# Varying a nanobody against mimivirus N-glycosidase R617

The target, N-glycosidase R617 from Acanthamoeba polyphaga mimivirus: METDKYVFFHGANKNQAGVHIFSQWFPVNFKEYLNGEEFAEYVSAEQYMMAHKALLFGDMFHFKKIMECSKQCKIKYLGRRVRNFNPTIWDKHKFDIVTEGNRLKFSQNPDLMKRLLETGNKTIVEASPSDKIWGIGLTAQQAVNIPENKWPGKNLLGKVLMKIREENQQ

The starting nanobody: EVKLVESGGGLVQPGGSLRLSCAASGFSISDYSLGWYRQTPGKQRDLVADINTDYISAYGDSVKGRFTISRDNTKNTVYLQMNSLKPEDTAVYYCAALRYPIRLTLYWGQGTQVTVSS

Modelled complex:
């Protein structure tokens, strides 16, 4: 759903507006390099996020399992099982991790970057009724009937996407 | 210069034991999670065991109960005690060191051959 002020997205299923590409679950390939050499290739921003969660906590076994998996629901499940998880440490790093994953995703896929830039200066919103951290905790239908300052979720993914858009608007 | 150098590989009979060592130089392992991998020809490196900075370890299913990873931060060394060795444990064994919070860093050793004769 797109209004004069907002771009609402939820889920990775294709739709006419092309906003499904903003989902962490959208199937897309991008590469990460360490010291000029290819370190990994990812199949989604979700895989990047969960792989880096495992790396953050030194869990080499879950990193391996996450990288061997292409199913987004299983990738999320594996990320929940990362050993020695510390929510304080994760909260400190999660925004930057998700930002870098999406930087790679959009910078390496020009058609996706074009669509992101076409959102202009509208507020990008993950309308997930079940996610109050990365989304707003509401559907798009619910959100349009409520003032933005009453939305229960932080919309961190929307903020990540708007940050990347701003970095690429010259 | 950063190095990881494995040692302790060799030829051993089935049911035997070996202890691998991996000495780090150019950095302190105290800030790193450590792992042992193994690789047979034509296959990808397989993770055998890992140990984090809090000395918490995990193992691959095929080695659980037979192998023990340990670390000695004062000697800057990680170990793999391999007991009840089987021919399928024959591989080149590599150590790895991983650090994240400031900058993702991953170092690999050059490998040591372990051969379990049938």
């Amino acid at each position: 759903m797109e209004t004069d002020k907002y771009v609402f997205f939820h889920g990775a299923n294709k739709n006419q507006a092309g906003v499904h590409i903003f989902s962490q679950w959208f199937p897309v390939n991008f590469k990460e390099y360490l010291n000029g050499e290819e370190f990994a290739e990812y199949v989604s921003a979700e895989q990047y996020m969960m792989a880096h969660k495992a790396l953050l906590f030194g869990d080499m076994f879950h990193f391996k399992k996450i990288m061997e998996c292409s199913k987004q629901c299983k990738i999320k499940y594996l990320g929940r099982r990362v050993r020695n998880f510390n929510p304080t440490i994760w909260d400190k790093h999660k925004f930057d991790i998700v930002t870098e994953g999406n930087r790679l995703k959009f910078s390496q896929n020009p058609d996706l970057m074009k669509r992101l830039l076409e959102t202009g200066n509208k507020t990008i919103v993950e309308a997930s009724p079940s996610d109050k951290i990365w989304g707003i905790g509401l559907t798009a239908q619910q959100a349009v009937n409520i003032p933005e300052n009453k939305w229960p979720g932080k919309n961190l993914l929307g903020k990540v996407l708007m940050k990347i858009r701003e970095e690429n608007q010259q | 210069e950063v190095k990881l150098v494995e040692s302790g590989g060799g030829l051993v009979q089935p049911g035997g034991s070996l202890r691998l060592s991996c000495a780090a130089s150019g950095f302190s392992i105290s800030d790193y999670s450590l792992g042992w991998y193994r690789q047979t020809p034509g296959k990808q490196r397989d993770l055998v065991a890992d140990i984090n900075t809090d000395y918490i370890s995990a193992y691959g299913d095929s080695v659980k109960g037979r192998f023990t990873i340990s670390r000695d931060n004062t000697k800057n060394t990680v170990y793999l005690q391999m007991n009840s060795l089987k021919p399928e444990d024959t591989a080149v064994y590599y150590c790895a060191a991983l650090r994240y919070p400031i900058r993702l860093t991953l170092y690999w050793g050059q490998g040591t051959q372990v051969t379990v004769s049938s």

Numbering runs sequentially along each chain, without an antibody scheme. Nothing here is measured in a lab: both the structures and the effect of each mutation are computed.

The site is largely helical. Target M60 and F61 form a hydrophobic patch that meets the binder's framework and CDR2, with target G58, D59, R83 and N84 in nearby loops. The binder's CDR3 covers target L34, F39, H52, L55, L56 and I97.

Each variant is made from, and compared with, the reference: the best design so far, initially the starting nanobody. Mutations are always in the binder.

## S33A and N52S

Problem: What follows from shortening or simplifying two polar side chains, with S33A in CDR1 and N52S in CDR2?

Solution: The variant scores level with the reference and is set aside. Alanine rests on target G58 as serine does, and position 52 only grazes target N84 either way.

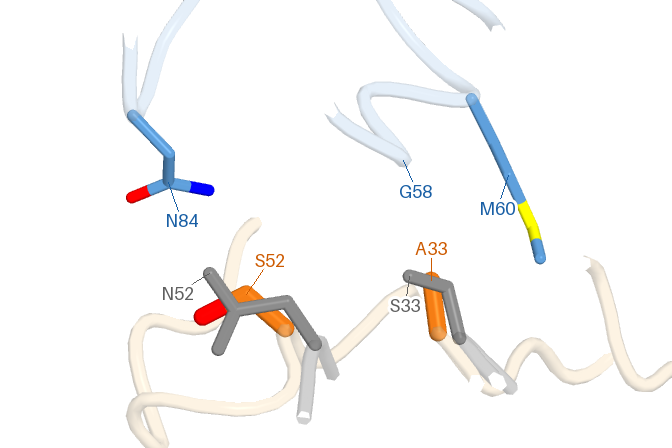
S33A and N52S with target G58, M60 and N84; old side chains are gray, new ones orange and target residues blue. In every panel, a dashed line is a polar contact in that particular model; the description keeps to bonds found in a majority of the models.

## S33Y and P101Y

Problem: How do two aromatic rings fare, S33Y in CDR1 and P101Y in CDR3?

Solution: The prediction hardly moves, so the reference stays. Binder Y33 keeps the contact with target G58, reaches target L56 and F57, and hydrogen bonds to the L56 backbone. Binder Y101 lies against target L56 and H93, which proline only brushes. More contact need not mean a better design.

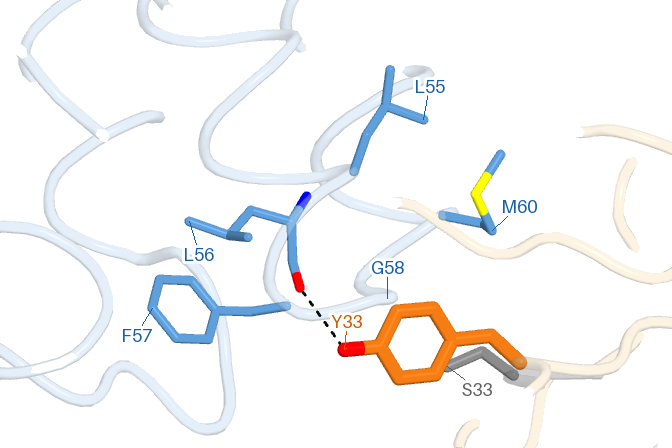
S33Y with target L55, L56, F57, G58 and M60.

## G35I

Problem: What does G35I, which adds a branched hydrophobic side chain to CDR1, do?

Solution: It is computed to be neutral, and glycine remains. Isoleucine presses on target M60, which glycine scarcely reaches, and binder N52 and D54 gain hydrogen bonds to the target's F57 backbone and N84, respectively. However, binder L98 loses target L55 and M60, so gains and losses may cancel.

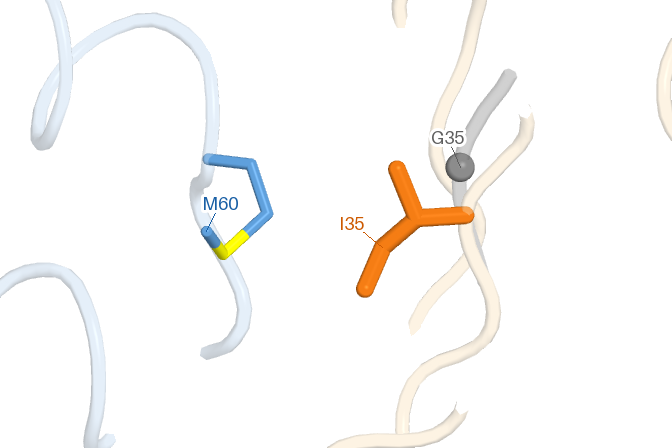
G35I with target M60.

## D50F

Problem: What happens when D50F trades a charge in CDR2 for an aromatic ring?

Solution: The modelled interface deteriorates severely, and the mutation is rejected. Binder D50 packs against target M60 and F61, hydrogen bonds to their backbone and forms a salt bridge with target R83, despite the like charge of target D59 nearby. Phenylalanine can make none of these polar bonds, which may be why the variant has no reliable placement.

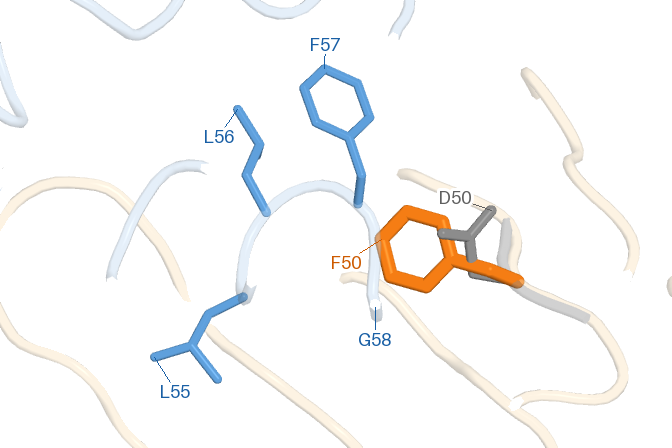
D50F with target L55, L56, F57 and G58, the old binder laid onto the new pose.

## D50Q

Problem: And what of D50Q, which keeps this position polar?

Solution: It scores far below the reference, which stands. Glutamine can hydrogen bond, but it is longer than aspartate and has no charge to pair with target R83. Either difference could matter, and the pose is too uncertain to show new contacts.

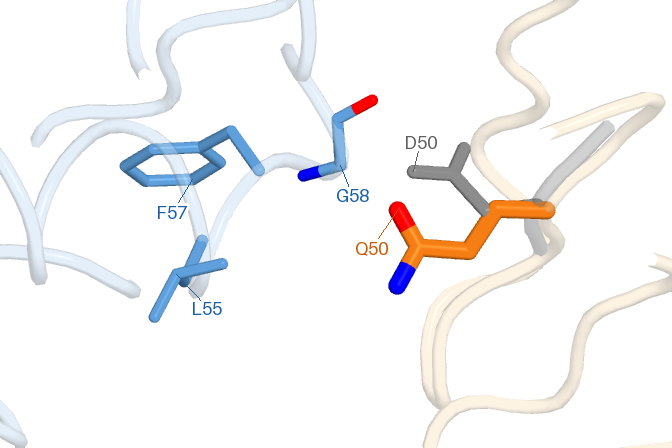
D50Q with target L55, F57 and G58, the old binder superimposed on the new pose.

## I56N

Problem: How does I56N, a hydrocarbon exchanged for an amide in CDR2, compare?

Solution: It comes out ahead in the prediction and becomes the reference. Isoleucine simply leans on target N84, whereas asparagine keeps that contact and adds a hydrogen bond. The target's amide plausibly prefers a partner that can satisfy its polar atoms.

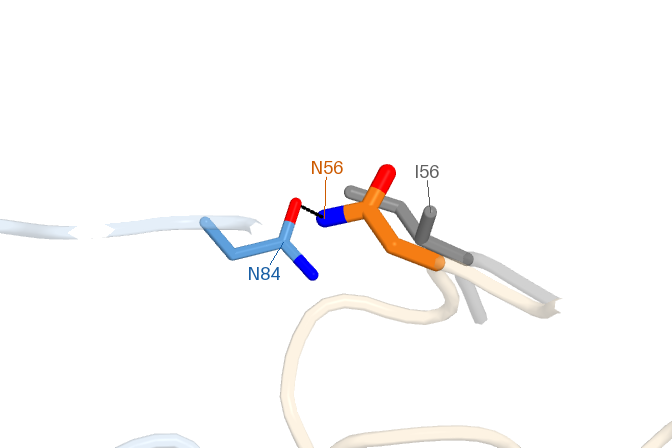
I56N with target N84.

## N52S

Problem: With binder N56 in place, what does N52S do alone?

Solution: It is computed to be probably unfavorable and is not kept. Asparagine lightly touches target F57 and N84, and serine only N84. Binder N56 also loses its packing against target N84, as does binder L104 against target L34, so any cost may be indirect.

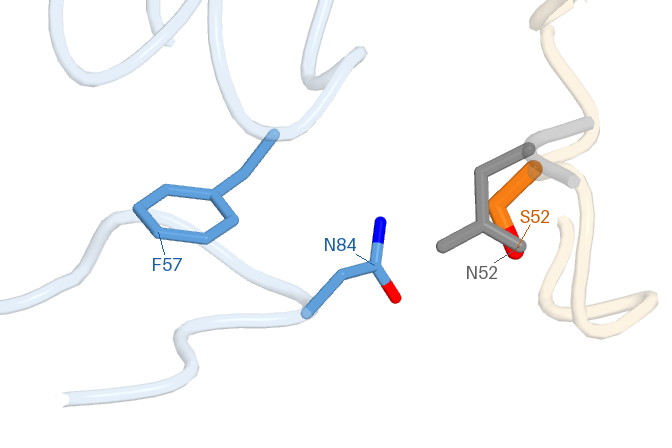
N52S with target F57 and N84.

## S33A

Problem: What is the effect of removing just a hydroxyl, with S33A?

Solution: The modelled interface holds steady, and serine stays. Alanine settles on target G58, where serine skims target G58 and M60. Binder D50 also regains a hydrogen bond to the target F61 backbone that this reference lacks, without a clear benefit.

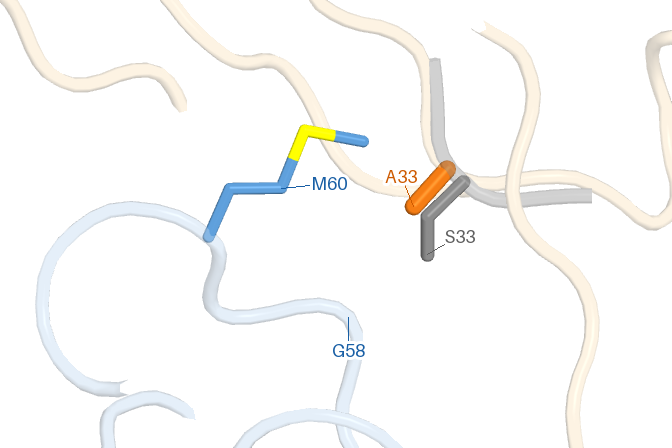
S33A with target G58 and M60.

## N52Q

Problem: What if N52Q lengthens this CDR2 amide by one carbon?

Solution: The prediction is roughly a tie, leaving the reference in place. Glutamine replaces glancing contacts with hydrogen bonds to target N84 and the backbone of target F57 and G58, and it meets target R83. Binder S33 gains a bond to the G58 backbone, and binder D46 pairs with target K64 while nearing the like charge of target E68. But binder N56 loses target N84 and binder D50 stops packing on target F61, suggesting that one set of contacts is traded for another.

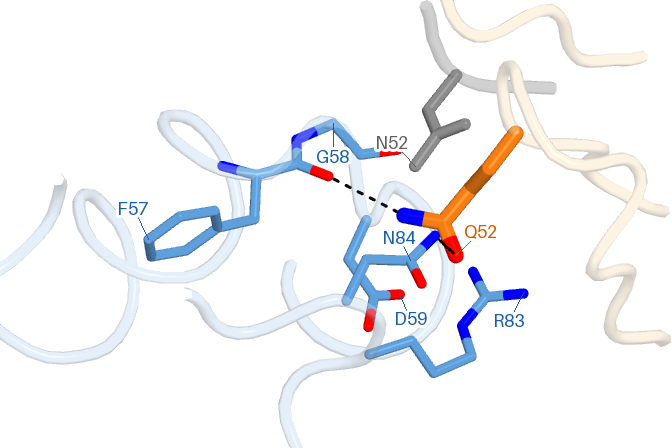
N52Q with target F57, G58, D59, R83 and N84.

## N56I and A58N

Problem: What results when N56I restores isoleucine and A58N puts an amide two positions along?

Solution: The variant comes out far behind in the prediction, with no dependable pose, and is dropped. In the reference, binder N56 bonds to target N84 and binder A58 sits against target F61 and R83. Since the starting design docks with isoleucine at 56, suspicion falls on A58N, though this pair cannot separate them.

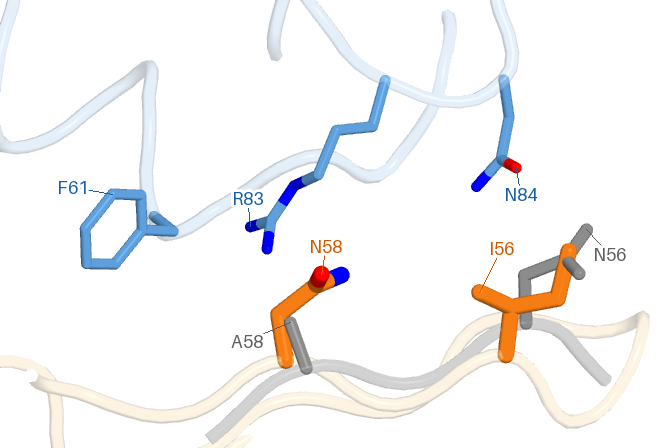
N56I and A58N with target F61, R83 and N84.

## D50E and Y100F

Problem: How do D50E, a longer acid, and Y100F, a ring without its hydroxyl, fare together?

Solution: The pair is computed to be strongly unfavorable, and neither is carried forward. No trustworthy pose emerges. Glutamate keeps the charge but may be too long to engage both target R83 and the M60 backbone. Phenylalanine could still cover target L55, L56 and I97, but cannot make tyrosine's hydrogen bond to target H52. Either or both may be responsible.

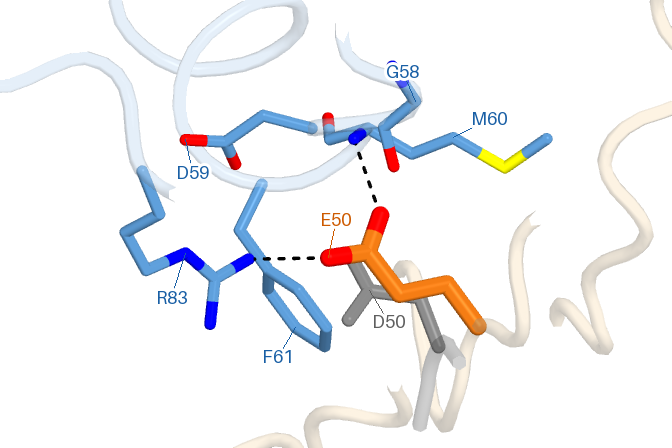
D50E with target G58, D59, M60, F61 and R83.

## N56Y

Problem: Where does N56Y, a large ring in place of the amide, rank?

Solution: It scores about the same as the reference, which keeps asparagine. Tyrosine lies against target N84 without the hydrogen bond. That bond is therefore not the only way to serve this position; a broader surface may compensate.

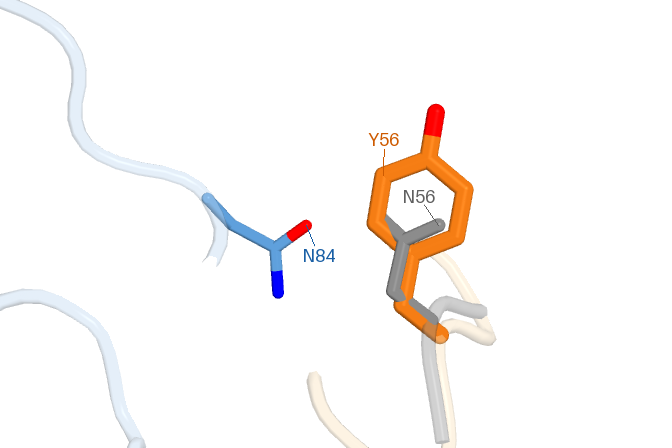
N56Y with target N84.

## S33A and I102T

Problem: What does S33A do when joined by I102T in CDR3?

Solution: The modelled interface improves slightly, and both mutations enter the reference. Alanine again rests on target G58, and binder D50 recovers its bond to the target F61 backbone. Position 102 has no consistent target contact before or after. S33A alone is neutral, which points to I102T or the combination, but the contacts do not explain the gain.

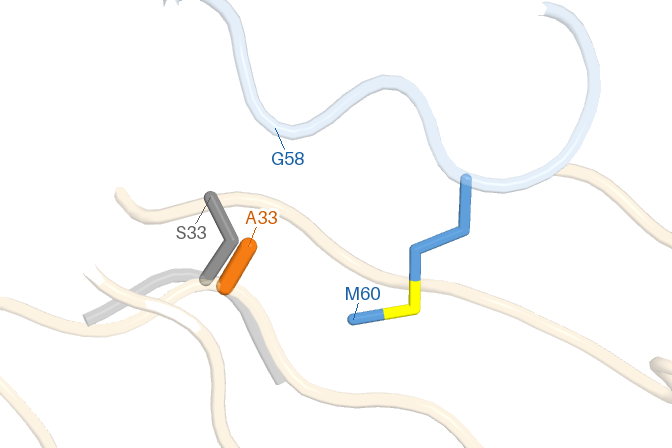
S33A with target G58 and M60.

## D50Y

Problem: How does D50Y, offering both a ring and a hydroxyl, perform?

Solution: It falls far below the reference in the prediction and is discarded. The nanobody cannot be placed with confidence. A bulky, neutral phenol is presumably no substitute for a compact carboxylate between target R83 and the backbone of target M60 and F61.

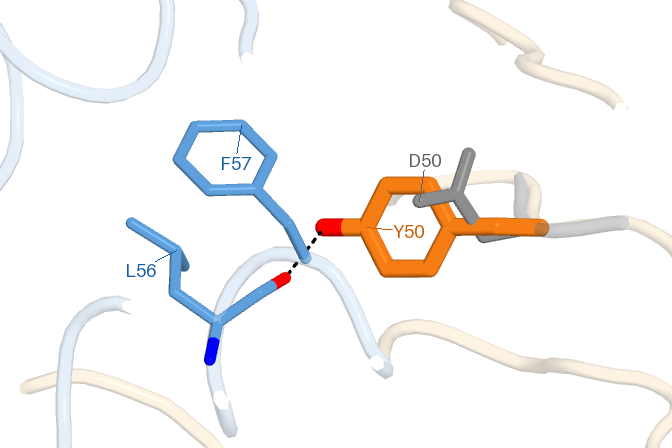
D50Y with target L56 and F57, the old binder overlaid on the new pose.

## A58N

Problem: What does A58N do by itself?

Solution: The modelled interface deteriorates sharply, so alanine stays. Its methyl group fits against target F61, where a larger, polar amide may crowd the ring or be buried without a partner. The uncertain pose cannot confirm this, but A58N alone is enough for a loss like that of the earlier pair with N56I.

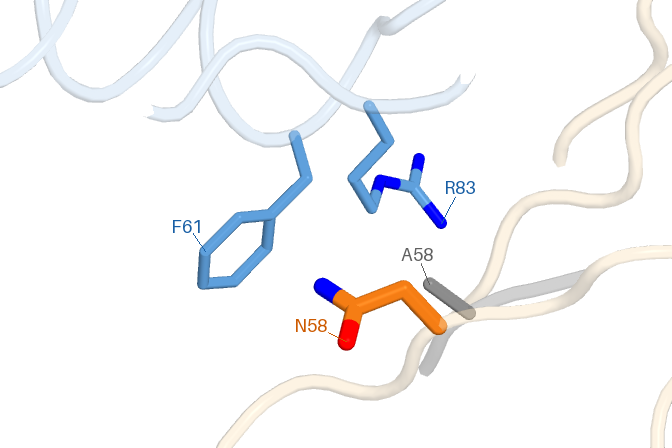
A58N with target F61 and R83.

## P101K

Problem: What happens when P101K replaces the CDR3 proline with lysine?

Solution: It is computed to be slightly favorable and joins the reference. Proline only grazes target H93, whereas lysine hydrogen bonds to it through the binder's backbone. The benefit may therefore come from freeing the main chain rather than adding charge, although tyrosine here, alongside S33Y, brings no gain.

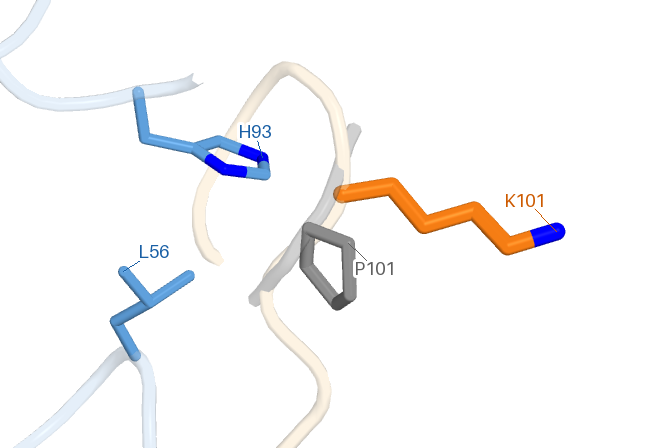
P101K with target L56 and H93.

## The resulting design

The best design overall carries S33A, I56N, P101K and I102T: EVKLVESGGGLVQPGGSLRLSCAASGFSISDYALGWYRQTPGKQRDLVADINTDYNSAYGDSVKGRFTISRDNTKNTVYLQMNSLKPEDTAVYYCAALRYKTRLTLYWGQGTQVTVSS

It scores far above the starting nanobody, and its interface is predicted with confidence.

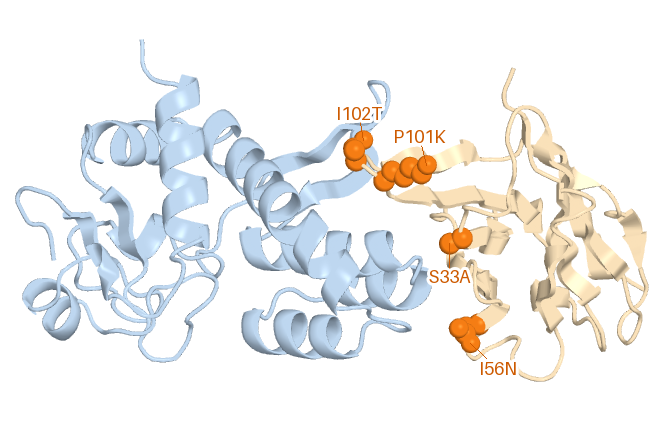
The whole final complex, with the target pale blue, the binder pale orange and side chains that differ from the start as orange spheres.

## What this target wants from a binder

The predictions favor a short acid at binder position 50, where aspartate bonds to target R83 and the backbone of target M60 and F61. Hydrophobic contacts surround it: binder Y37 and L47 on target M60, and binder L47 and the small A58 on target F61. Facing target N84, binder position 56 does better with asparagine than isoleucine, and about as well with tyrosine as with asparagine.

In CDR3, binder L98, Y100, L104 and L106 cover the target's nonpolar surface around L55 and F39, with Y100 also bonding to target H52, though none is varied alone. Lysine at binder position 101 brings a small predicted gain, as does the pairing of binder A33 and T102.

The predictions argue most strongly against aromatic residues or glutamine at binder position 50, asparagine at 58, and D50E combined with Y100F. Serine at 52 is probably best avoided alongside binder N56. The larger side chains tried at binder positions 33, 35 and 52 add contacts without improving predicted binding.